Scientist: Let's start with the surface the binder covers on this cupin domain-containing protein. It is a sheet of strands with a greasy middle, edged by charged residues and flanked by a helix and some loops. The binder is a 72-residue minibinder made of three helices. Here are the two chains.

Target, cupin domain-containing protein: MADSVTNQTLYDLTFAESQTERDRRANAKNLIGREDCEPELNRMGTMRWYLHPHLETPSTRALYFHELEVPQGSNSGKLYCQGGIIHFVMAGSGHTVLDGRAHEWEEGDVIAIPIREAGVTYQHFNTGVGPTRMLVCWANLDSAISPEGGVAMEVLEPCPEWQAEHG

Binder, starting design: GESGMEKFLKQFPLYDQLFLAKIIKSELKEDLKEAKKNNDEERIKIAEAQIEEVDRILKKLEEIHRDIMFGR

Predicted structure:
């Protein structure tokens, strides 16, 4: 059994932390179903999170991964970011305004928000019939690169459903 | 060519692609269950086609993962 002895040096702590992560991954869940994910209404829309650094059980903390649902006739929040956020349209149709230009999509399409040093702004609009559902995934770069290394994110305009509840 | 599902998965590291594809399949199974409950023939057909595609991708990813792990 490896020693989990409290270490007084940071060098020794490096090895202990590495072992802790290996142990966590060995015990992580192999499967996360949609029914295991609580829906949350936030400034971007209704989300169900599969992977997030604050979730204890998934095998990886390298990715953010969630479903985004936008009701018929509605839109997501407006997000400023430095890009690298990838969407897959599971259901529905509409368009995304990316830095002022509309890009149409439908079920089965991929929306890849480009990586831009100066950032990009995007917002999804559900112009089809029924709810739009997307899978959204991007890399957790804050822990790997730098505090200012390309993961700036700011909601510029909340989605209507959130706004209605928060005035 | 390349499906939207494959395009999406290719954006991420190979090992993560396997995990993400399994989650996508779980969502698709729920979509199929819901479509059948509602007798929505169009949604049933779509979900079944997407499940076939994700199964094809999973088989491919599992072969690639096996080759990497065992040096093939």
């Amino acid at each position: 059994m490896a020693d989990s002895v409290t270490n007084q040096t940071l060098y020794d702590l490096t090895f202990a932390e590495s072992q802790t992560e290996r142990d966590r991954r060995a015990n992580a869940k192999n499967l996360i179903g949609r029914e295991d994910c609580e829906p949350e209404l936030n400034r971007m829309g209704t989300m169900r999170w599969y992977l997030h650094p604050h979730l204890e059980t998934p095998s990886t903390r390298a990715l953010y991964f969630h479903e985004l649902e936008v009701p018929q006739g509605s839109n997501s929040g407006k997000l400023y970011c430095q890009g690298g956020i990838i969407h897959f349209v599971m259901a529905g149709s509409g368009h995304t305004v990316l830095d002022g230009r509309a890009h149409e999509w439908e079920e089965g399409d991929v929306i890849a928000i480009p990586i831009r040093e100066a950032g990009v702004t995007y917002q999804h609009f559900n112009t089809g019939v029924g709810p739009t559902r997307m899978l959204v995934c991007w890399a957790n770069l804050d822990s790997a690169i730098s505090p200012e290394g390309g993961v700036a994110m700011e909601v510029l305009e909340p989605c209507p459903e959130w706004q209605a509840e928060h005035g | 060519g390349e499906s939207g599902m494959e395009k999406f998965l290719k954006q991420f590291p190979l090992y993560d692609q396997l995990f993400l594809a399994k989650i996508i399949k779980s969502e698709l199974k729920e979509d199929l269950k819901e479509a059948k409950k509602n007798n929505d023939e169009e949604r049933i057909k779509i979900a079944e086609a997407q499940i076939e595609e994700v199964d094809r991708i999973l088989k491919k990813l599992e072969e690639i993962h096996r080759d990497i792990m065992f040096g093939r």

What holds them together at the start?

Colleague: Mostly the binder's first two helices. In helix 1, M5 and F8 lie against target F88, and F8 also reaches F65, I86, H87 and C137. F12, in the loop that follows, covers I86 and C137. In helix 2, F19, L20, I23 and I24 continue the greasy contact over target residues such as Y50, L51, F65 and L135. Charges sit around it: binder E27 and D31 pair with target R133, and R43 in helix 3 pairs with target E107. Nothing here has been checked at the bench; the structures and the effects on binding are all model predictions.

Scientist: Take E27 in helix 2 first. What does the substitution E27N do?

Colleague: It is predicted to diminish binding, so the starting design remains the current lead. E27 hydrogen-bonds to target Y50, forms a salt bridge with R133 and lies against R34 and M90, though it also sits near the like-charged E67. The model finds no reliable placement for N27. A likely reason is reach: N is a shorter side chain.

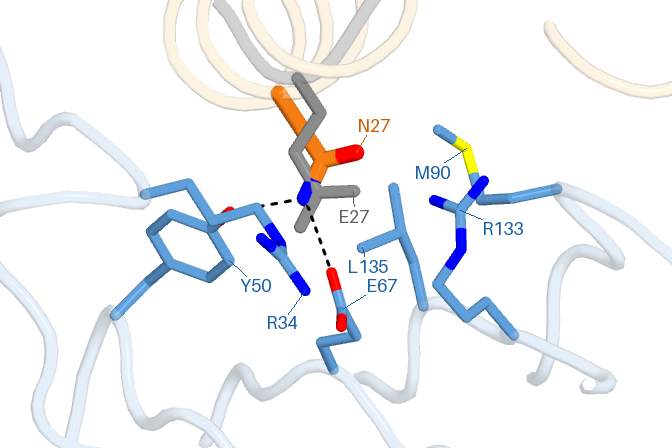
Close-up of E27N, with the old side chain in gray, the new one in orange and target residues R34, Y50, E67, M90, R133 and L135 in blue. Each close-up shows one of several predicted models, with close polar atoms joined by dashes; the description keeps to bonds found in a majority of the models.

Scientist: The next candidate carries four substitutions: K7I, F12M, D16Y and E27F.

Colleague: Computed binding goes down, and the lead is unchanged. Before the change, K7 only grazes target V110, F12 covers I86 and C137, D16 rests on L63, and E27 makes the polar contacts just described. None of the four new side chains is placed with confidence. F27 cannot form a salt bridge with R133, which may contribute, but the four changes came together and can't be separated.

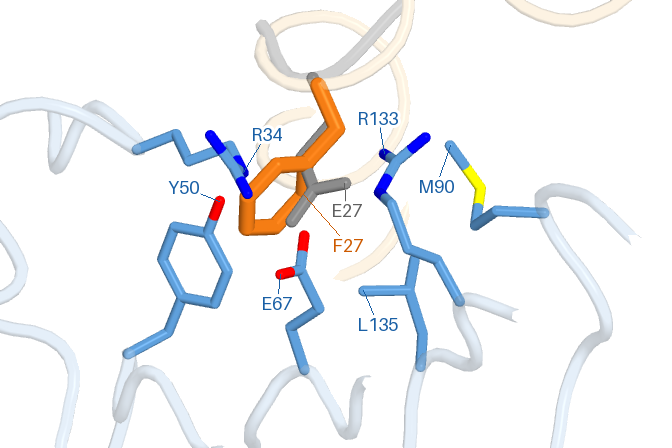
Close-up of E27F, laid onto the earlier design's pose, with target residues R34, Y50, E67, M90, R133 and L135.

Scientist: What about F12Y alone, in the loop between helices 1 and 2?

Colleague: This candidate underperforms the current lead in silico and is dropped. F12 presses on target I86 and C137, while Y12 has no dependable position in the model. Y is F plus a hydroxyl, and that polar group is probably unwelcome against such a greasy surface.

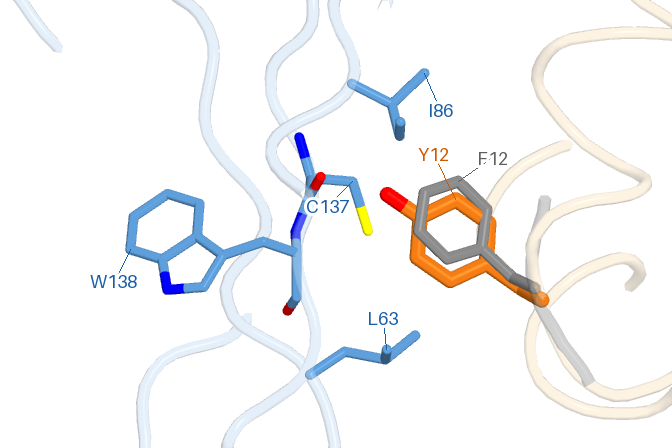
Close-up of F12Y, laid onto the earlier design's pose, with target residues L63, I86, C137 and W138.

Scientist: And F8R, in the middle of helix 1?

Colleague: Predicted affinity falls, so F8 stays. It touches five target residues: F65, I86, H87, F88 and C137. The contacts of R8 can't be read with any certainty. The probable problem is a positive charge placed where the surroundings are mainly nonpolar.

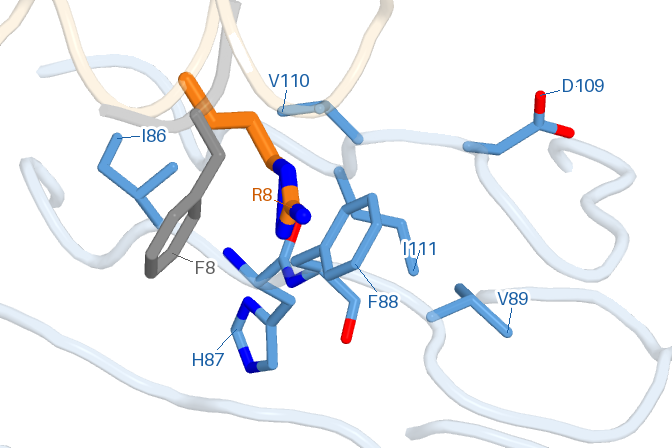
Close-up of F8R, laid onto the earlier design's pose, with target residues I86, H87, F88, V89, D109, V110 and I111.

Scientist: F8Y is a gentler substitution at the same position. How does it do?

Colleague: It too is predicted to diminish binding, and the lead holds. Y8 keeps the aromatic ring that F8 sets among F65, I86, H87, F88 and C137, yet the model doesn't settle on a pose for it. The added hydroxyl may be costly to bury there.

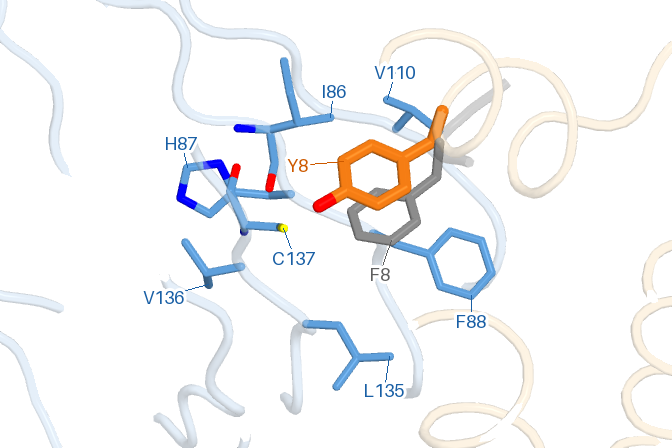
Close-up of F8Y, laid onto the earlier design's pose, with target residues I86, H87, F88, V110, L135, V136 and C137.

Scientist: E30 sits in helix 2 close to target E35, two negative charges side by side. What happens with E30K?

Colleague: Computed binding goes down, and E30 is kept. On charge alone, K30 facing target E35 looks like an improvement. The model gives no trustworthy placement for K30, and the contacts don't explain the loss.

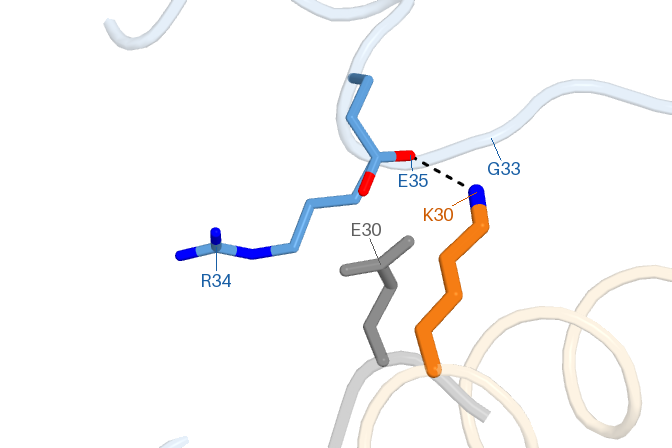
Close-up of E30K, with target residues G33, R34 and E35.

Scientist: Now S26D, also in helix 2.

Colleague: It scores as a weaker binder in the predictions, so S26 remains. S26 makes only glancing contact with the target loop at I32, G33 and R34. An acid near R34 might be expected to help, but D26 is not confidently placed, and the contacts leave the result unexplained.

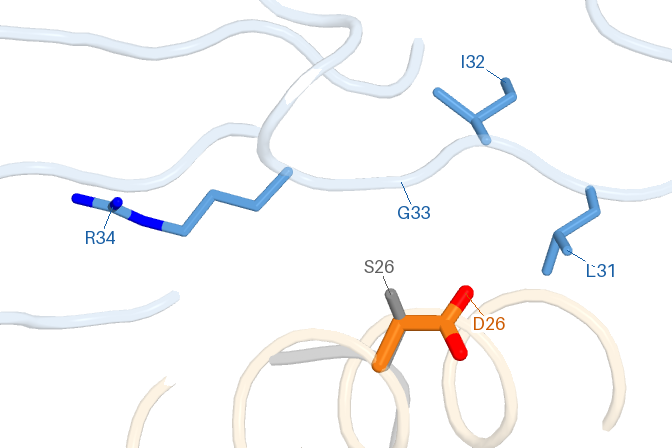
Close-up of S26D, laid onto the earlier design's pose, with target residues L31, I32, G33 and R34.

Scientist: Another group of four: F12M, Y15D, E63K and F70Y.

Colleague: Predicted affinity falls, and the lead carries on as it was. Only F12 has steady target contacts to lose, those with I86 and C137. Y15 in helix 2, and E63 and F70 in helix 3, have none. No new side chain is placed reliably. Swapping the flat ring of F12 for a flexible M may matter, but the group can't assign blame.

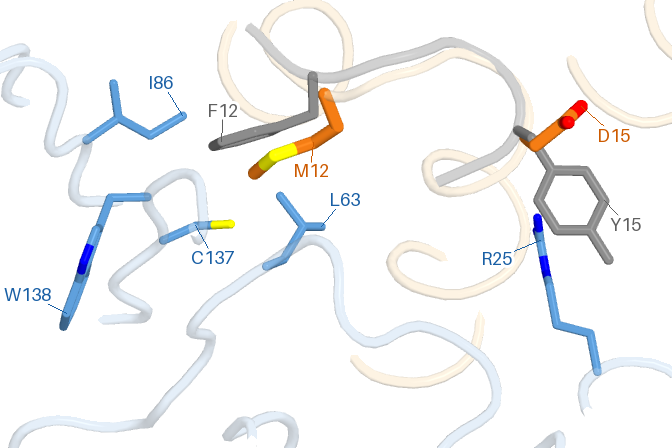
Close-up of F12M and Y15D, with target residues R25, L63, I86, C137 and W138.

Scientist: Back to position 26, with S26Q.

Colleague: This one also underperforms in silico and is set aside. Where S26 just brushes target I32, G33 and R34, the model can't say with confidence where Q26 goes. Q is uncharged but much larger than S, so limited room beside this loop is a reasonable guess.

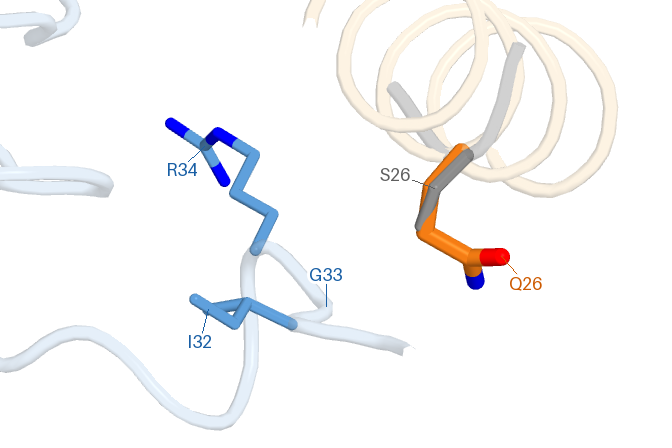
Close-up of S26Q, laid onto the earlier design's pose, with target residues I32, G33 and R34.

Scientist: F8A then, which trims the side chain at position 8 to almost nothing.

Colleague: It is predicted to diminish binding, and F8 stays once more. A8 remains nonpolar but is far too small to cover what F8 covers on target F65, I86, H87, F88 and C137. That lost greasy surface is the likely cause, though the variant's own pose is uncertain.

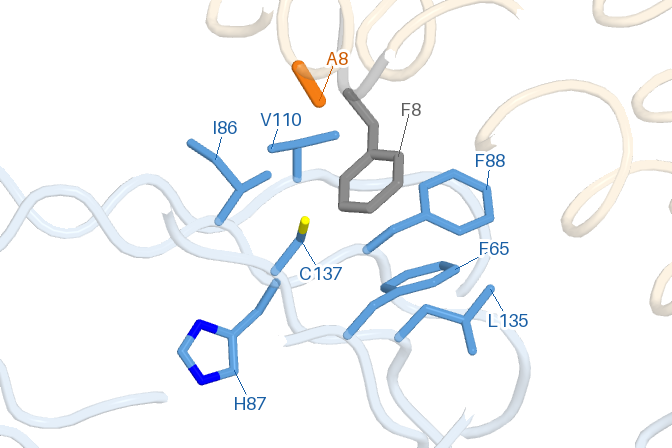
Close-up of F8A, with target residues F65, I86, H87, F88, V110, L135 and C137.

Scientist: L28 in helix 2 rests on target M90. What does L28Y do?

Colleague: It is predicted to boost binding, and it becomes the current lead. Y28 keeps the contact with target M90, and elsewhere binder Q50, in helix 3, gains a hydrogen bond to target E107. An aromatic ring may simply cover the M side chain better than L does.

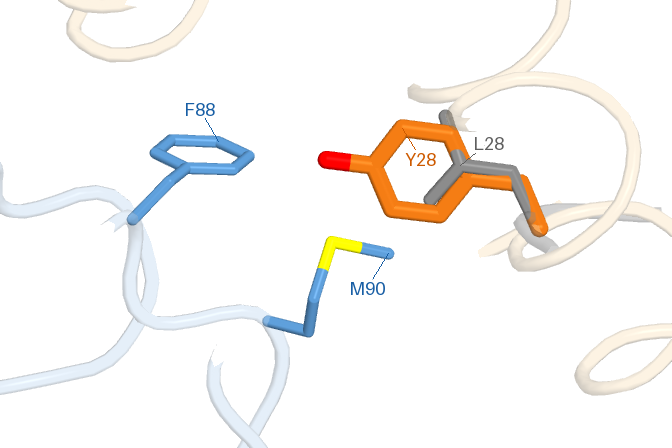
Close-up of L28Y, with target residues F88 and M90.

Scientist: On top of Y28, the next candidate combines M5E, Y15L, I24L and E30W.

Colleague: Computed binding goes down sharply, and the Y28 design stays in front. M5 had been resting on target F88, I24 on L135, and E30 near E35, while Y15 had no steady contact. All four replacements lack a confident position. E5 would put a charge against the F88 ring, a plausible part of the trouble, but the four can't be told apart.

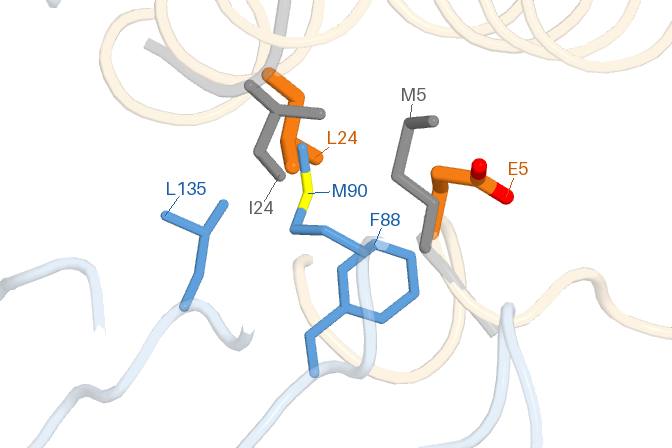
Close-up of I24L and M5E, with target residues F88, M90 and L135.

Scientist: Four more in helix 2: D16Y, L20Y, I23R and E30H.

Colleague: Predicted affinity falls steeply, and none is carried forward. In the lead, D16 touches target L63; L20 covers L63, F65 and C137; I23 covers I32, Y50 and F65; and E30 sits by E35. The new side chains have no clear placement. R23 would bring a charge into a greasy contact, which probably hurts, but no single substitution can be held responsible.

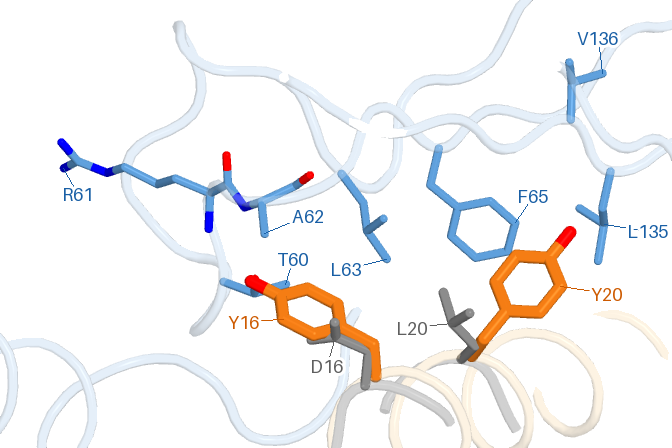
Close-up of L20Y and D16Y, laid onto the earlier design's pose, with target residues T60, R61, A62, L63, F65, L135 and V136.

Scientist: I23V is a much smaller step at position 23.

Colleague: It outperforms the current lead in silico by a wide margin, and it takes over as lead. V23 still lies on target Y50 and F65, though the contact with I32 drops out. Nearby, binder D16 gains a salt bridge with target R25 and F19 gains contact with F65, while L20 loses L63. Slimmer V may let its neighbors settle better, but the contacts only hint at that.

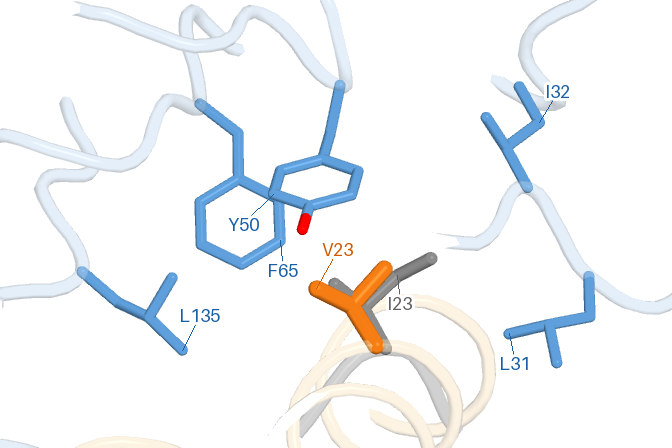
Close-up of I23V, with target residues L31, I32, Y50, F65 and L135.

Scientist: With V23 in place, how do Y15E, S26Y, E27Y and E30R fare together?

Colleague: They are predicted to diminish binding severely, so the lead is unchanged. Y15 grazes target R25, and S26 grazes L31, G33 and R34. E27 bonds to Y50 and R133, and E30 lies against E35. The model commits to no pose for the replacements. Y27 gives up the charge that pairs with R133, which may be one factor among four.

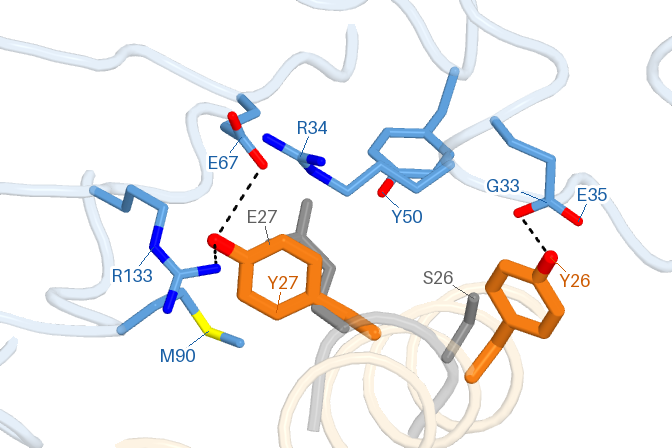
Close-up of E27Y and S26Y, with target residues G33, R34, E35, Y50, E67, M90 and R133.

Scientist: E27Q alone, then: the same length as E, without the charge.

Colleague: Computed binding stays about level, so the lead is not replaced. The salt bridge with target R133 goes, but Q27 hydrogen-bonds to Y50, E67 and R133. Contacts with R34 and M90 drop away, while binder I24 gains F88. Without its charge, the side chain no longer repels E67, which plausibly offsets the lost salt bridge.

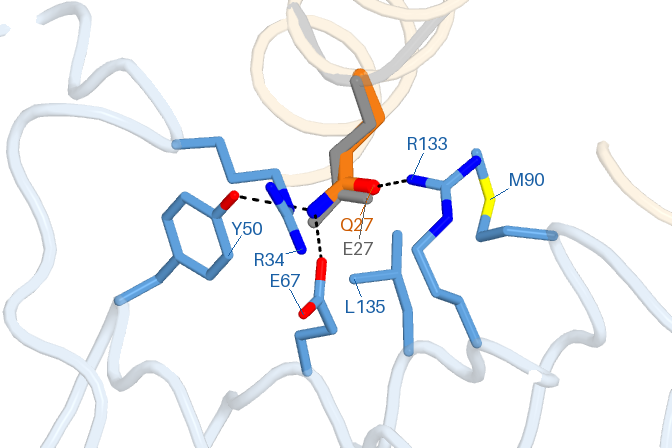
Close-up of E27Q as a single substitution, with target residues R34, Y50, E67, M90, R133 and L135.

Scientist: And E27Q again, this time with K7F, L20I and K59E?

Colleague: The combination is predicted to boost binding, and all four substitutions join the lead. F7 now lies on target V110, which K7 barely met. I20 keeps F65 but loses C137, and Q27 has its three hydrogen bonds plus contact with M90. E59, in helix 3, touches nothing on the target, as K59 did. F8 trades C137 for L135, Y15 gains R25 and K22 gains I32. Q27 alone changed little, so the gain probably needs the others, but which ones is unknown.

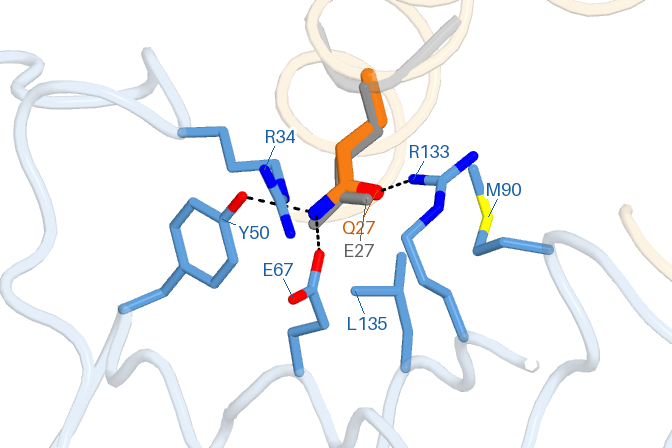
Close-up of E27Q within the four-substitution candidate, with target residues R34, Y50, E67, M90, R133 and L135.

Scientist: Position 23 again, now V23K.

Colleague: Predicted affinity drops heavily, and V23 is kept. V23 nestles against target I32, Y50 and F65; K23 has no pose worth trusting. A positive charge in that nonpolar contact is the likely fault.

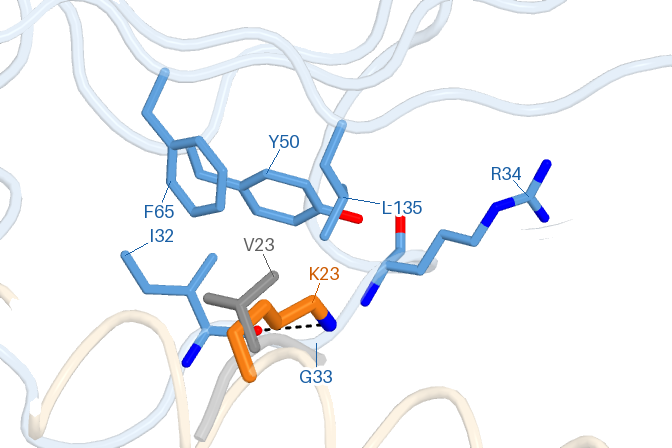
Close-up of V23K, with target residues I32, G33, R34, Y50, F65 and L135.

Scientist: And D16M?

Colleague: It falls far short of the lead in silico, so D16 stays. Here the new contacts are readable: M16 keeps target L63 and adds T60, but the salt bridge with R25 is gone. Binder I24 gains L135, while F8 loses L135, F12 loses I86 and Y15 loses R25. Losing the charge pair probably costs more than the extra greasy contact returns.

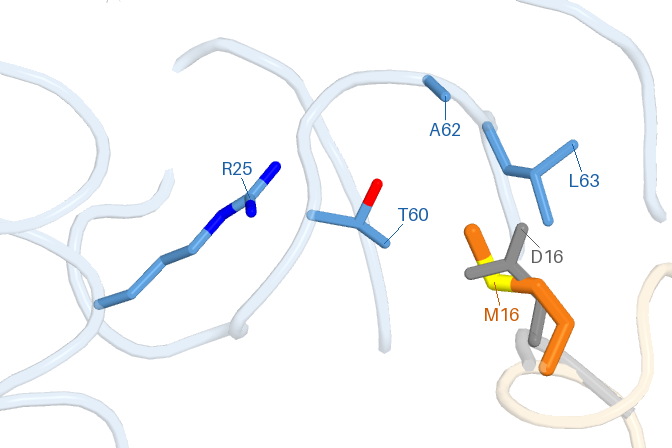
Close-up of D16M, with target residues R25, T60, A62 and L63.

Scientist: So which design comes out best overall?

Colleague: The one with K7F, L20I, I23V, E27Q, L28Y and K59E. Its computed binding is far above that of the starting design, and its interface is modelled with confidence.

Final design: GESGMEFFLKQFPLYDQLFIAKVIKSQYKEDLKEAKKNNDEERIKIAEAQIEEVDRILEKLEEIHRDIMFGR

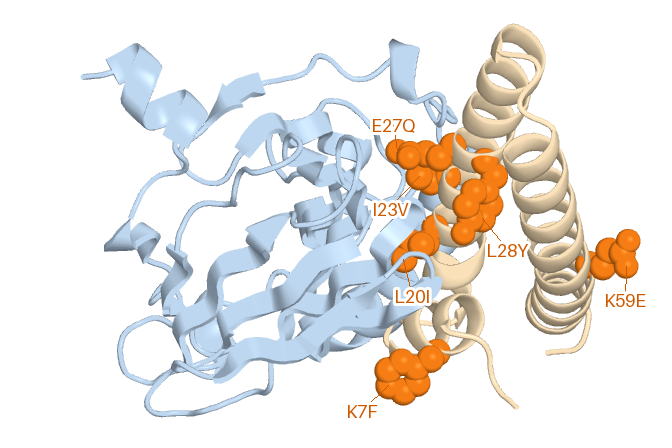
The whole final complex, with the target in pale blue, the binder in pale orange and the side chains that differ from the start as orange spheres.

Scientist: What does this target want from a binder, then?

Colleague: The predictions favor a greasy core with well-placed polar partners around it. Position 8 wants a large, purely nonpolar ring: R, Y and A each lost on their own. Position 12 also favors F; Y lost alone, and M appeared only in losing groups. Position 23 wants something compact and nonpolar, with V well ahead of I and K far behind.

Scientist: And the polar positions?

Colleague: D16 looks valuable for its pairing with target R25, since M did much worse despite touching more greasy surface. At 27, E and Q are about equal, while the shorter N lost; F and Y failed only in groups. Y at 28 is favored over L against target M90. Position 26 favors small S, as both D and Q lost. E30 is best left alone, though its contacts don't say why.

Scientist: Where should I stay cautious?

Colleague: F7, I20 and E59 arrived together with Q27, so their separate worth is unknown; F7 at least has a visible contact, with target V110. M5 and Y15 were replaced only in losing groups, so keeping them is a sensible default, not a proven need. F19 on the greasy strands, D31 beside target R133 and R43 beside target E107 were never varied. What the predictions advise against is charge facing the nonpolar strands, a hydroxyl added at 8 or 12, bulk at 26, and giving up a polar partner just to gain greasy contact.